Minibinder mutations against small ribosomal subunit protein bS6

Target, small ribosomal subunit protein bS6: MRHYEIVFMVHPDQSEQVPSMIERYTGIVESNGGKVHRLEDWGRRQLAYPINKLIKAHYVLMNVECGKDELDELESLFRFNDAVIRNMVLGRDEAVTEPSPLARSQEKDEEEGGRTAEA

Starting minibinder: NPIAEAAIRAAEAKPIARTYLEVLEKYSLRENRVILRELKRRSKESPKLAKIFREFVKAFSMIYGESEEALMQ

Modelled complex:
Amino acid sequence: MRHYEIVFMVHPDQSEQVPSMIERYTGIVESNGGKVHRLEDWGRRQLAYPINKLIKAHYVLMNVECGKDELDELESLFRFNDAVIRNMVLGRDEAVTEPSPLARSQEKDEEEGGRTAEA
Amino acid sequence: NPIAEAAIRAAEAKPIARTYLEVLEKYSLRENRVILRELKRRSKESPKLAKIFREFVKAFSMIYGESEEALMQ
Repeated sequence: MRHYEIVFMVHPDQSEQVPSMIERYTGIVESNGGKVHRLEDWGRRQLAYPINKLIKAHYVLMNVECGKDELDELESLFRFNDAVIRNMVLGRDEAVTEPSPLARSQEKDEEEGGRTAEA
Repeated sequence: NPIAEAAIRAAEAKPIARTYLEVLEKYSLRENRVILRELKRRSKESPKLAKIFREFVKAFSMIYGESEEALMQ
């Protein structure tokens, strides 16, 4: 088991699929004794730089503990799902469980929460 | 460059995806290229900065669509 920090970006027109994507991806992580330590749905965010002419994307953050096979399955699903326009996976040495400042901004204000959540 | 210094200090303080994405959102493409170049130069100074450089490359590639391989050169 290793720890990963995953961000995936969903086409804004497909935001309604995000809850079911999260449920499916969580099931894969947990299918062989893994755990999701942090999950943050950042919602639709305005991009500072257009991606494929899109000006918004729906961001999701997942911190997971899983095996290589489960990670490979997740990465395959990201590649084959046209709604997932971008993703990245970072290795981590330990679980990340603390909410990010961006997650708190969704409770008050979608776009400026990151600035107001500063240390 | 004060922008690169500020961005690198933020990444050193909390080397996580949120930090890298905040940097990429706060600064322009031109400024983020300066940050990337400075991180690459500093990556030779410490293992921590080398890891931050590789992770920032991944975030930069995700946002701007440039290949990780090209950015590593």

All structures and binding effects described here were computed, not measured.

Round 1. I16S changed a binder loop residue that only grazed target E5 and R92. Predicted binding went up, and the variant became the reference, the design on which further mutations were made. S16 lightly touched the same residues and target L90, while binder P15 lost its backbone hydrogen bond to target R92. Serine may suit a loosely engaged loop better than a hydrophobic residue, but the contacts did not explain the gain.

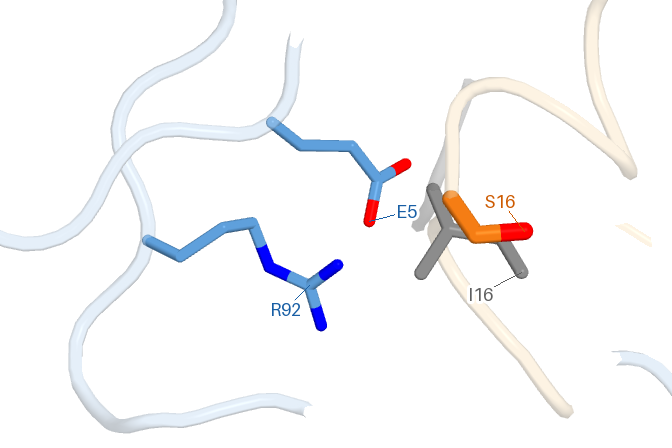
I16S beside target E5 and R92, with the old side chain in gray, the new one in orange and target residues in blue. The close-ups each come from a single predicted structure, whose polar contacts are dashed; the description keeps to bonds found in a majority of the models.

Round 2. E22P/Y64H altered helix 2, where E22 brushed target S105 and E107, and helix 4, where Y64 rested against target Y49. Predicted affinity was down, and the reference stood. H64 still met target Y49, P22 had no stable contact, and the binder shifted. Binder S16 gained a hydrogen bond and R18 a salt bridge to target E5, but R18 left target W42 and approached the like charge of target R38. Binder I63 also left target M9. Proline may have distorted helix 2, although neither mutation was tested alone.

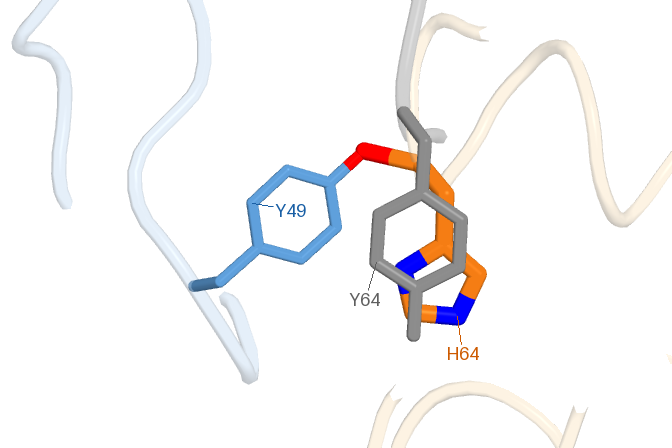
Y64H beside target Y49.

Round 3. E55L replaced a helix 4 glutamate that lay against target L90. It was a predicted loss for binding and was dropped. Leucine kept that contact, but binder I63 lost its packing with target M9. E55 had formed a salt bridge with target R92 in the starting model, so a negative charge may be useful here.

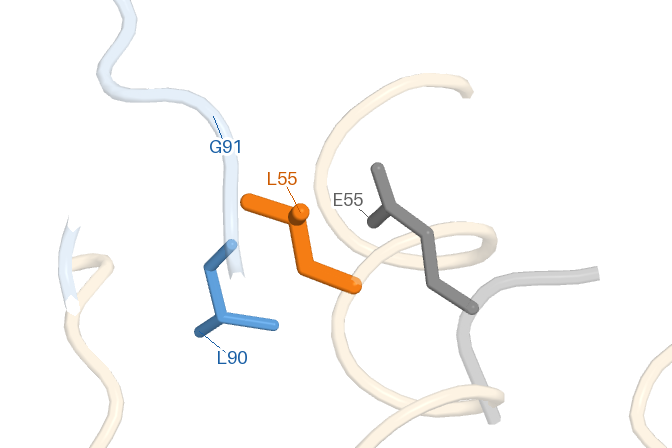
E55L with target L90 and G91.

Round 4. K26W changed a helix 2 lysine that had no consistent contact with the target. The variant was modelled as a much weaker binder than the reference and was discarded. Tryptophan found no stable partner either, while binder K51 lost a salt bridge to target D93 and binder I63 came away from target M9. The effect was presumably indirect, since contacts at position 26 did not account for it.

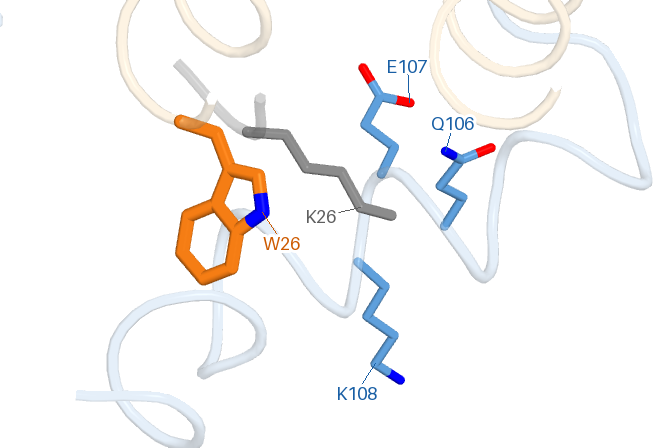
K26W with target Q106, E107 and K108.

Round 5. R18A shortened a helix 2 arginine that lay against target W42, S100 and A103 and hydrogen-bonded to S100. The mutation was predicted to benefit binding and was carried forward. Alanine gave up the hydrogen bond, stayed against target W42 and picked up target P101 and L102. This largely nonpolar patch probably accommodated a methyl group more easily than a long, positively charged side chain.

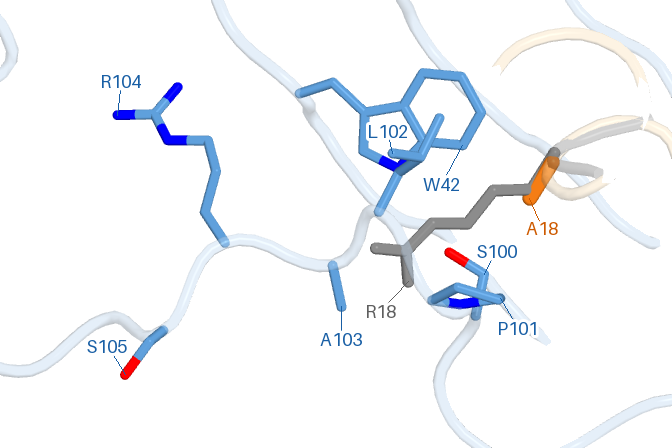
R18A with target W42 and the stretch from S100 to S105.

Round 6. A18V/E55R replaced that alanine, seated against target W42, P101 and L102, and E55, which here touched target L90 and formed a salt bridge with target R92. Predicted binding fell sharply, and neither mutation was kept. Valine retained alanine's partners. R55 stayed on target L90 and hydrogen-bonded to the backbone of target G91, but placed a positive charge near target R92. Turning attraction into repulsion was a plausible cause, though valine may have contributed.

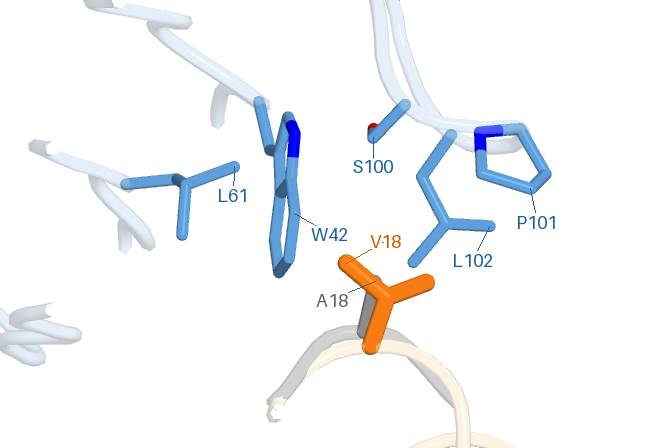
A18V with target W42, L61, S100, P101 and L102.

Round 7. M62W enlarged a helix 4 methionine that nestled among target V7, M9, R86, N87 and M88 and made a backbone hydrogen bond to R86. Computed affinity was far lower, so methionine stayed. Tryptophan preserved those contacts, reached target Y59 and added a hydrogen bond to the backbone of target N87. The contacts alone did not explain the loss, but the double ring may have been too bulky to fit comfortably.

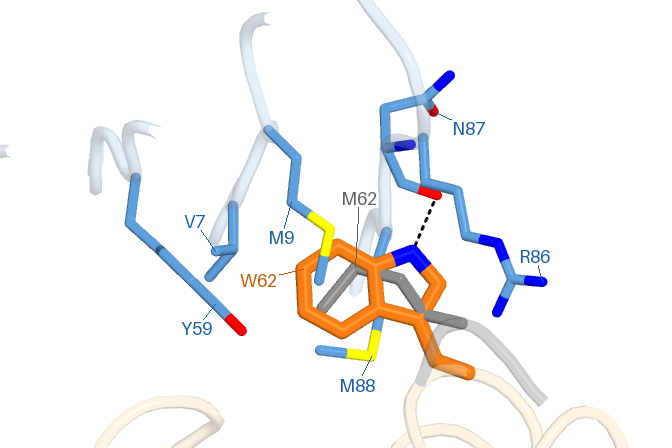
M62W among target V7, M9, Y59, R86, N87 and M88.

Round 8. E22M/M62F changed E22, which now lay against target P101 and L102, and the same methionine between target V7, M9 and R86 to M88. The pair was a predicted gain for binding and entered the reference. M22 offered its existing partners a nonpolar side chain. F62 kept methionine's contacts and added target F8 and Y59, while binder I63 gained a backbone hydrogen bond to target R86. Better hydrophobic packing at either site could explain the gain, and the two effects were not separated.

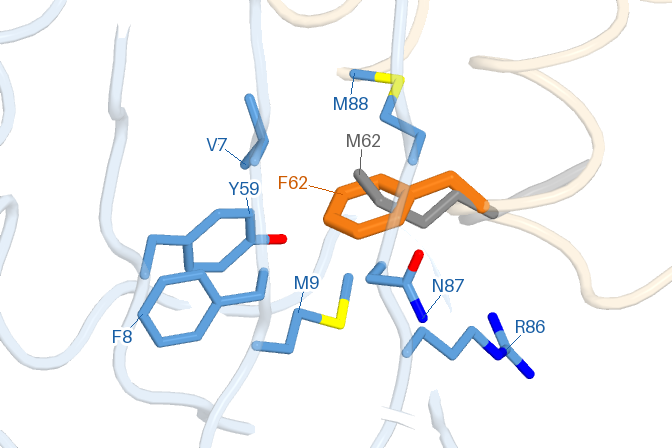
M62F among target V7, F8, M9, Y59, R86, N87 and M88.

Round 9. E55D/A59R altered two helix 4 residues, which sat against target L90 and M88 respectively. The variant was predicted to be a much weaker binder and was set aside. It could not be placed reliably on the target, so there were no new contacts to interpret. Arginine may have been too large and polar for the space alanine occupied beside target M88.

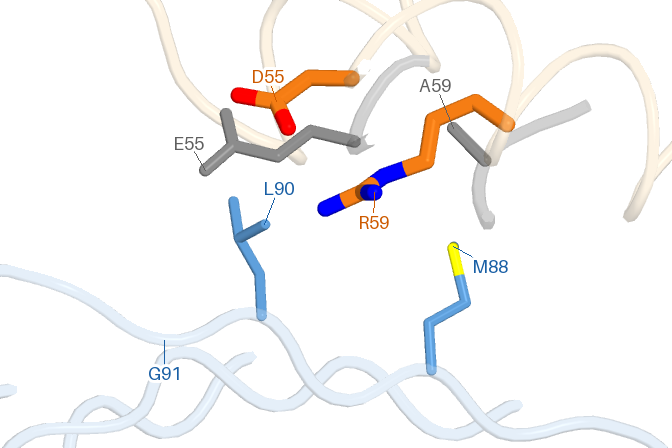
A59R and E55D with target M88, L90 and G91.

Round 10. E55W put an aromatic side chain in place of the glutamate next to target L90. It was predicted to be strongly detrimental, and the reference was unchanged. Tryptophan lay against target L90 and R92, and binder P15 regained its backbone hydrogen bond to target R92, but binder Y20 lost contact with target L90. As with leucine, removing the acid probably hurt, and the larger ring may also have disturbed neighbouring packing.

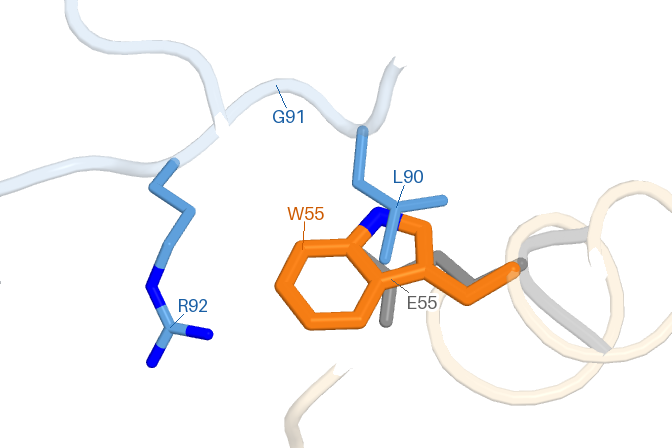
E55W with target L90, G91 and R92.

Round 11. K58T/Y64R changed the helix 4 residues resting on target L90 and Y49 respectively. Predicted binding went down, and the pair was dropped. T58 touched target M88 as well as L90, and R64 remained against target Y49. Arginine may have been a poorer partner for that ring than tyrosine, but the contacts did not show which mutation was responsible.

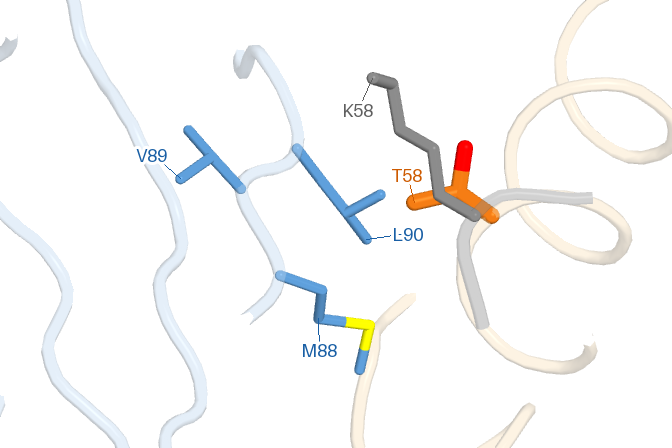
K58T with target M88, V89 and L90.

Round 12. E25Q/F62T replaced the helix 2 glutamate that formed a salt bridge with target R45, and the phenylalanine surrounded by target V7 to M9, Y59 and R86 to M88. Predicted affinity was down by a wide margin, and the reference stood. Q25 only skimmed target R45, Q46, A48 and Y59, and T62 retained just the packing and backbone hydrogen bond with target R86. Binder A18 and K58 lost target L102 and L90 respectively, although binder P15 regained its bond to target R92. An underfilled pocket and a missing salt bridge probably both contributed.

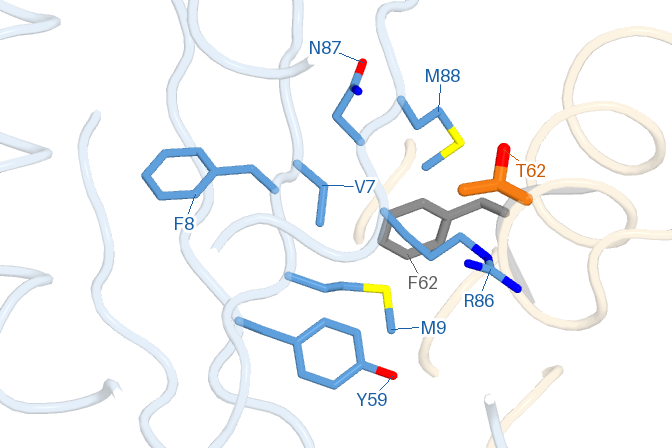
F62T among target V7, F8, M9, Y59, R86, N87 and M88.

Round 13. K14E/Y64I changed a loop lysine that grazed target P101 and the tyrosine beside target Y49. The pair was a computed loss for binding and was not retained. E14 settled against target P101 and formed a salt bridge with target R104, I64 stayed on target Y49, and binder A18 lost target L102. Removing the aromatic ring may have outweighed the new salt bridge, though neither effect was isolated.

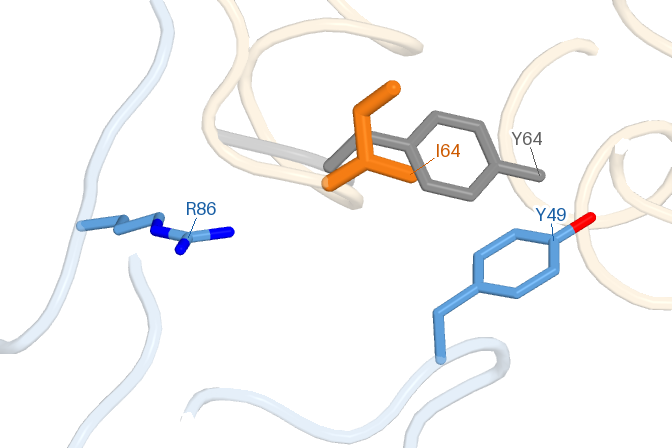
Y64I with target Y49 and R86.

Round 14. L21D replaced a helix 2 leucine tucked against target V7, W42 and M88. The variant was modelled as far weaker than the reference and was discarded. Aspartate lost those partners, instead forming a salt bridge with target R45 and touching target L102. The new charge pair apparently could not make up for the lost hydrophobic packing on the target's strands.

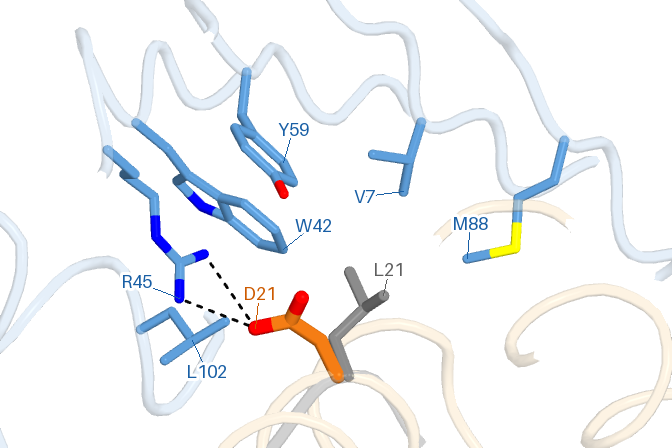
L21D with target V7, W42, R45, Y59, M88 and L102.

Round 15. L29V/Y64D altered two neighbours of target Y49: L29 in helix 3 brushed it, and Y64 lay against it. The pair was predicted to be detrimental and was dropped. Both new side chains made packing contact with target Y49. Aspartate is a poor match for the face of an aromatic ring, so losing tyrosine was again a plausible cause, with valine's share unknown.

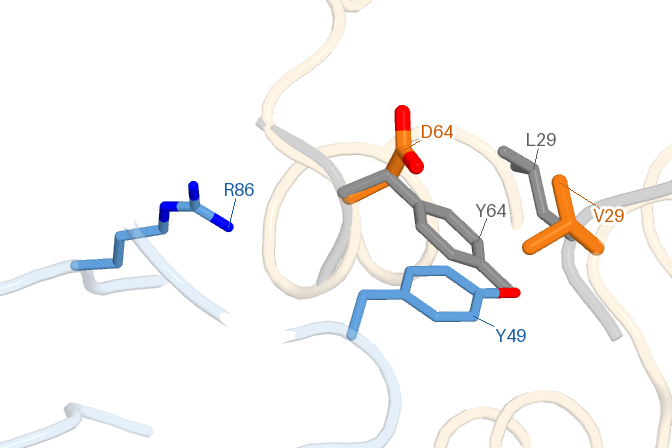
Y64D and L29V with target Y49 and R86.

Round 16. A18E/E55D changed the alanine against target P101 and L102 and the glutamate against target L90. Predicted binding stayed about the same, and the reference was kept. E18 touched target W42, S100 and P101 and formed a salt bridge with target R38, but sat near the like charge of target E5. D55 stayed on target L90. Binder K51 and K58 gained hydrogen bonds to the backbones of target G91 and V89 respectively, while K51 lost its salt bridge to target D93. These changes may have cancelled out. The tolerance of E55D here pointed to A59R as the likelier problem in round 9.

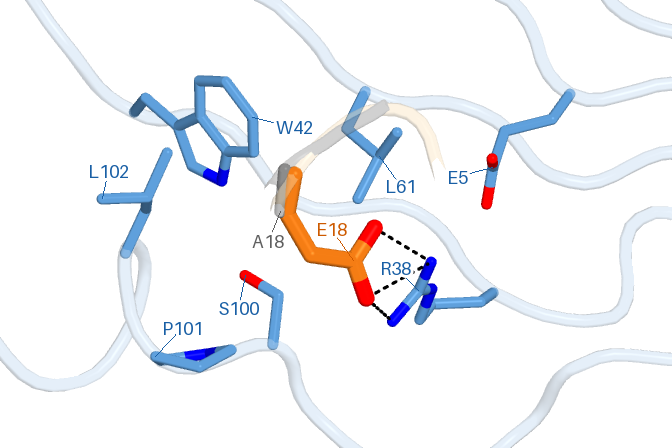
A18E with target E5, R38, W42, L61 and S100 to L102.

Round 17. E25M replaced the glutamate paired with target R45. Computed affinity was down, so glutamate stayed. Methionine lay against target Y59 and L102. Elsewhere, binder K14 gained a salt bridge to target E98, binder P15 a backbone hydrogen bond to target R92, and binder A17 contact with target M88, while binder A18 lost target L102. The charge pair with target R45 seemed to be worth more than these additions.

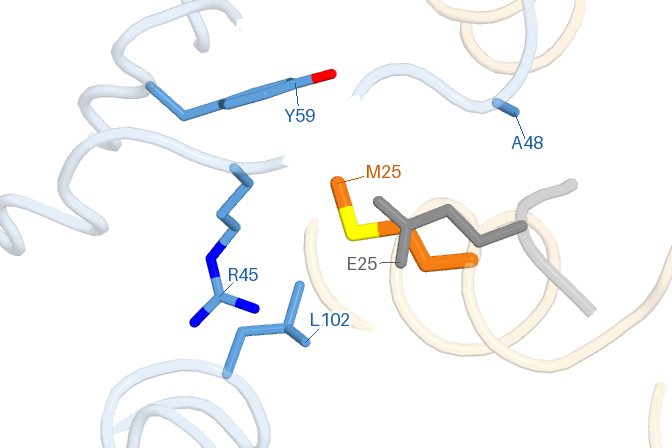
E25M with target R45, A48, Y59 and L102.

Round 18. L21A shortened the leucine that met target V7, W42 and M88. It was a large predicted loss for binding and was not kept. Alanine barely reached target W42. Binder A17 picked up target M88 and binder P15 bonded to target R92, while binder A18 lost target L102. Because alanine added no charge, missing hydrophobic bulk was the likeliest cause shared with round 14.

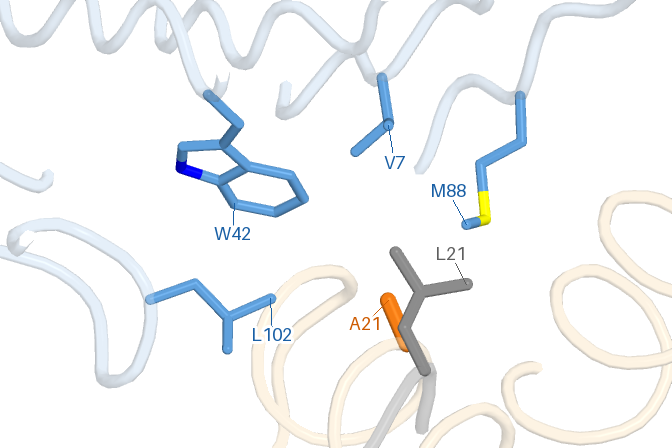
L21A with target V7, W42, M88 and L102.

Round 19. L24V/F62Y changed a helix 2 leucine that lightly touched target A48, and the phenylalanine among target V7 to M9, Y59 and R86 to M88. The variant was predicted to bind far more weakly, and the reference stood. No dependable binding orientation emerged. Tyrosine's hydroxyl may have been hard to accommodate in a snug, mostly nonpolar pocket, but L24V could also have disturbed the binder's own packing.

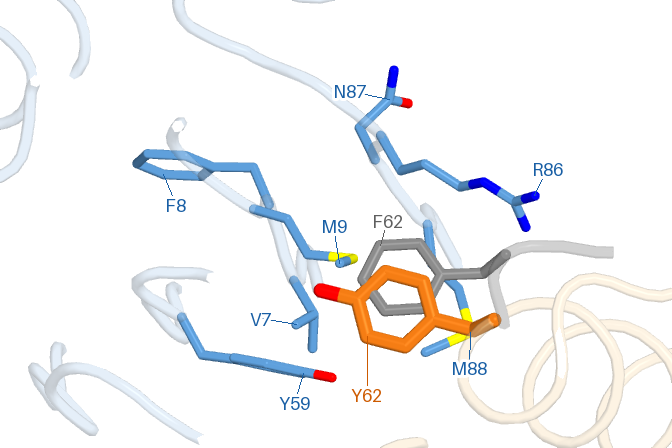
F62Y with target V7, F8, M9, Y59, R86, N87 and M88.

The best design overall was the reference from round 8, carrying I16S/R18A/E22M/M62F. It was predicted to bind far better than the starting design, and its interface was modelled with confidence.

Final minibinder: NPIAEAAIRAAEAKPSAATYLMVLEKYSLRENRVILRELKRRSKESPKLAKIFREFVKAFSFIYGESEEALMQ

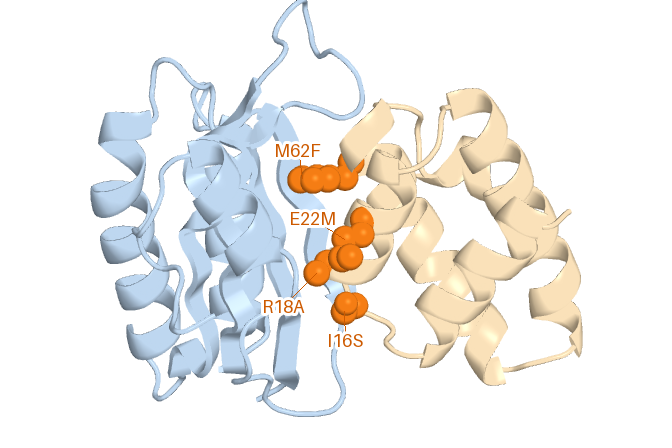
The final complex, with the target in pale blue, the binder in pale orange and the side chains changed by I16S/R18A/E22M/M62F as orange spheres.

The predictions favored two well-fitted hydrophobic anchors on the target's strands. Binder position 21 did best as leucine against target V7, W42 and M88, with alanine and aspartate both costly. Position 62 suited methionine or, in the best design, phenylalanine, which reached target V7 to M9, Y59 and R86 to M88. Tryptophan there was strongly disfavored, as were the double mutants containing threonine or tyrosine.

Around these anchors, the predictions favored alanine over arginine at binder position 18, next to target P101 and L102. Binder M22 shared that patch, although it was only introduced together with F62. They also favored glutamate at 25 to pair with target R45, and an acid at 55 near target L90 and R92. Less directly, paired mutations supported a small residue at 59 against target M88 and tyrosine at 64 against target Y49. Binder A17 on target E5, binder Y20 and K58 on target L90, binder K51 with target D93 and the backbone of binder I63 with target R86 completed the modelled interface.

The predictions argued against shrinking or overfilling the anchors, removing the acids at 25 and 55, placing tryptophan at 26 and, probably, putting proline within helix 2. Extra contacts alone were a poor guide, since several variants gained hydrogen bonds or salt bridges and were still predicted to bind more weakly.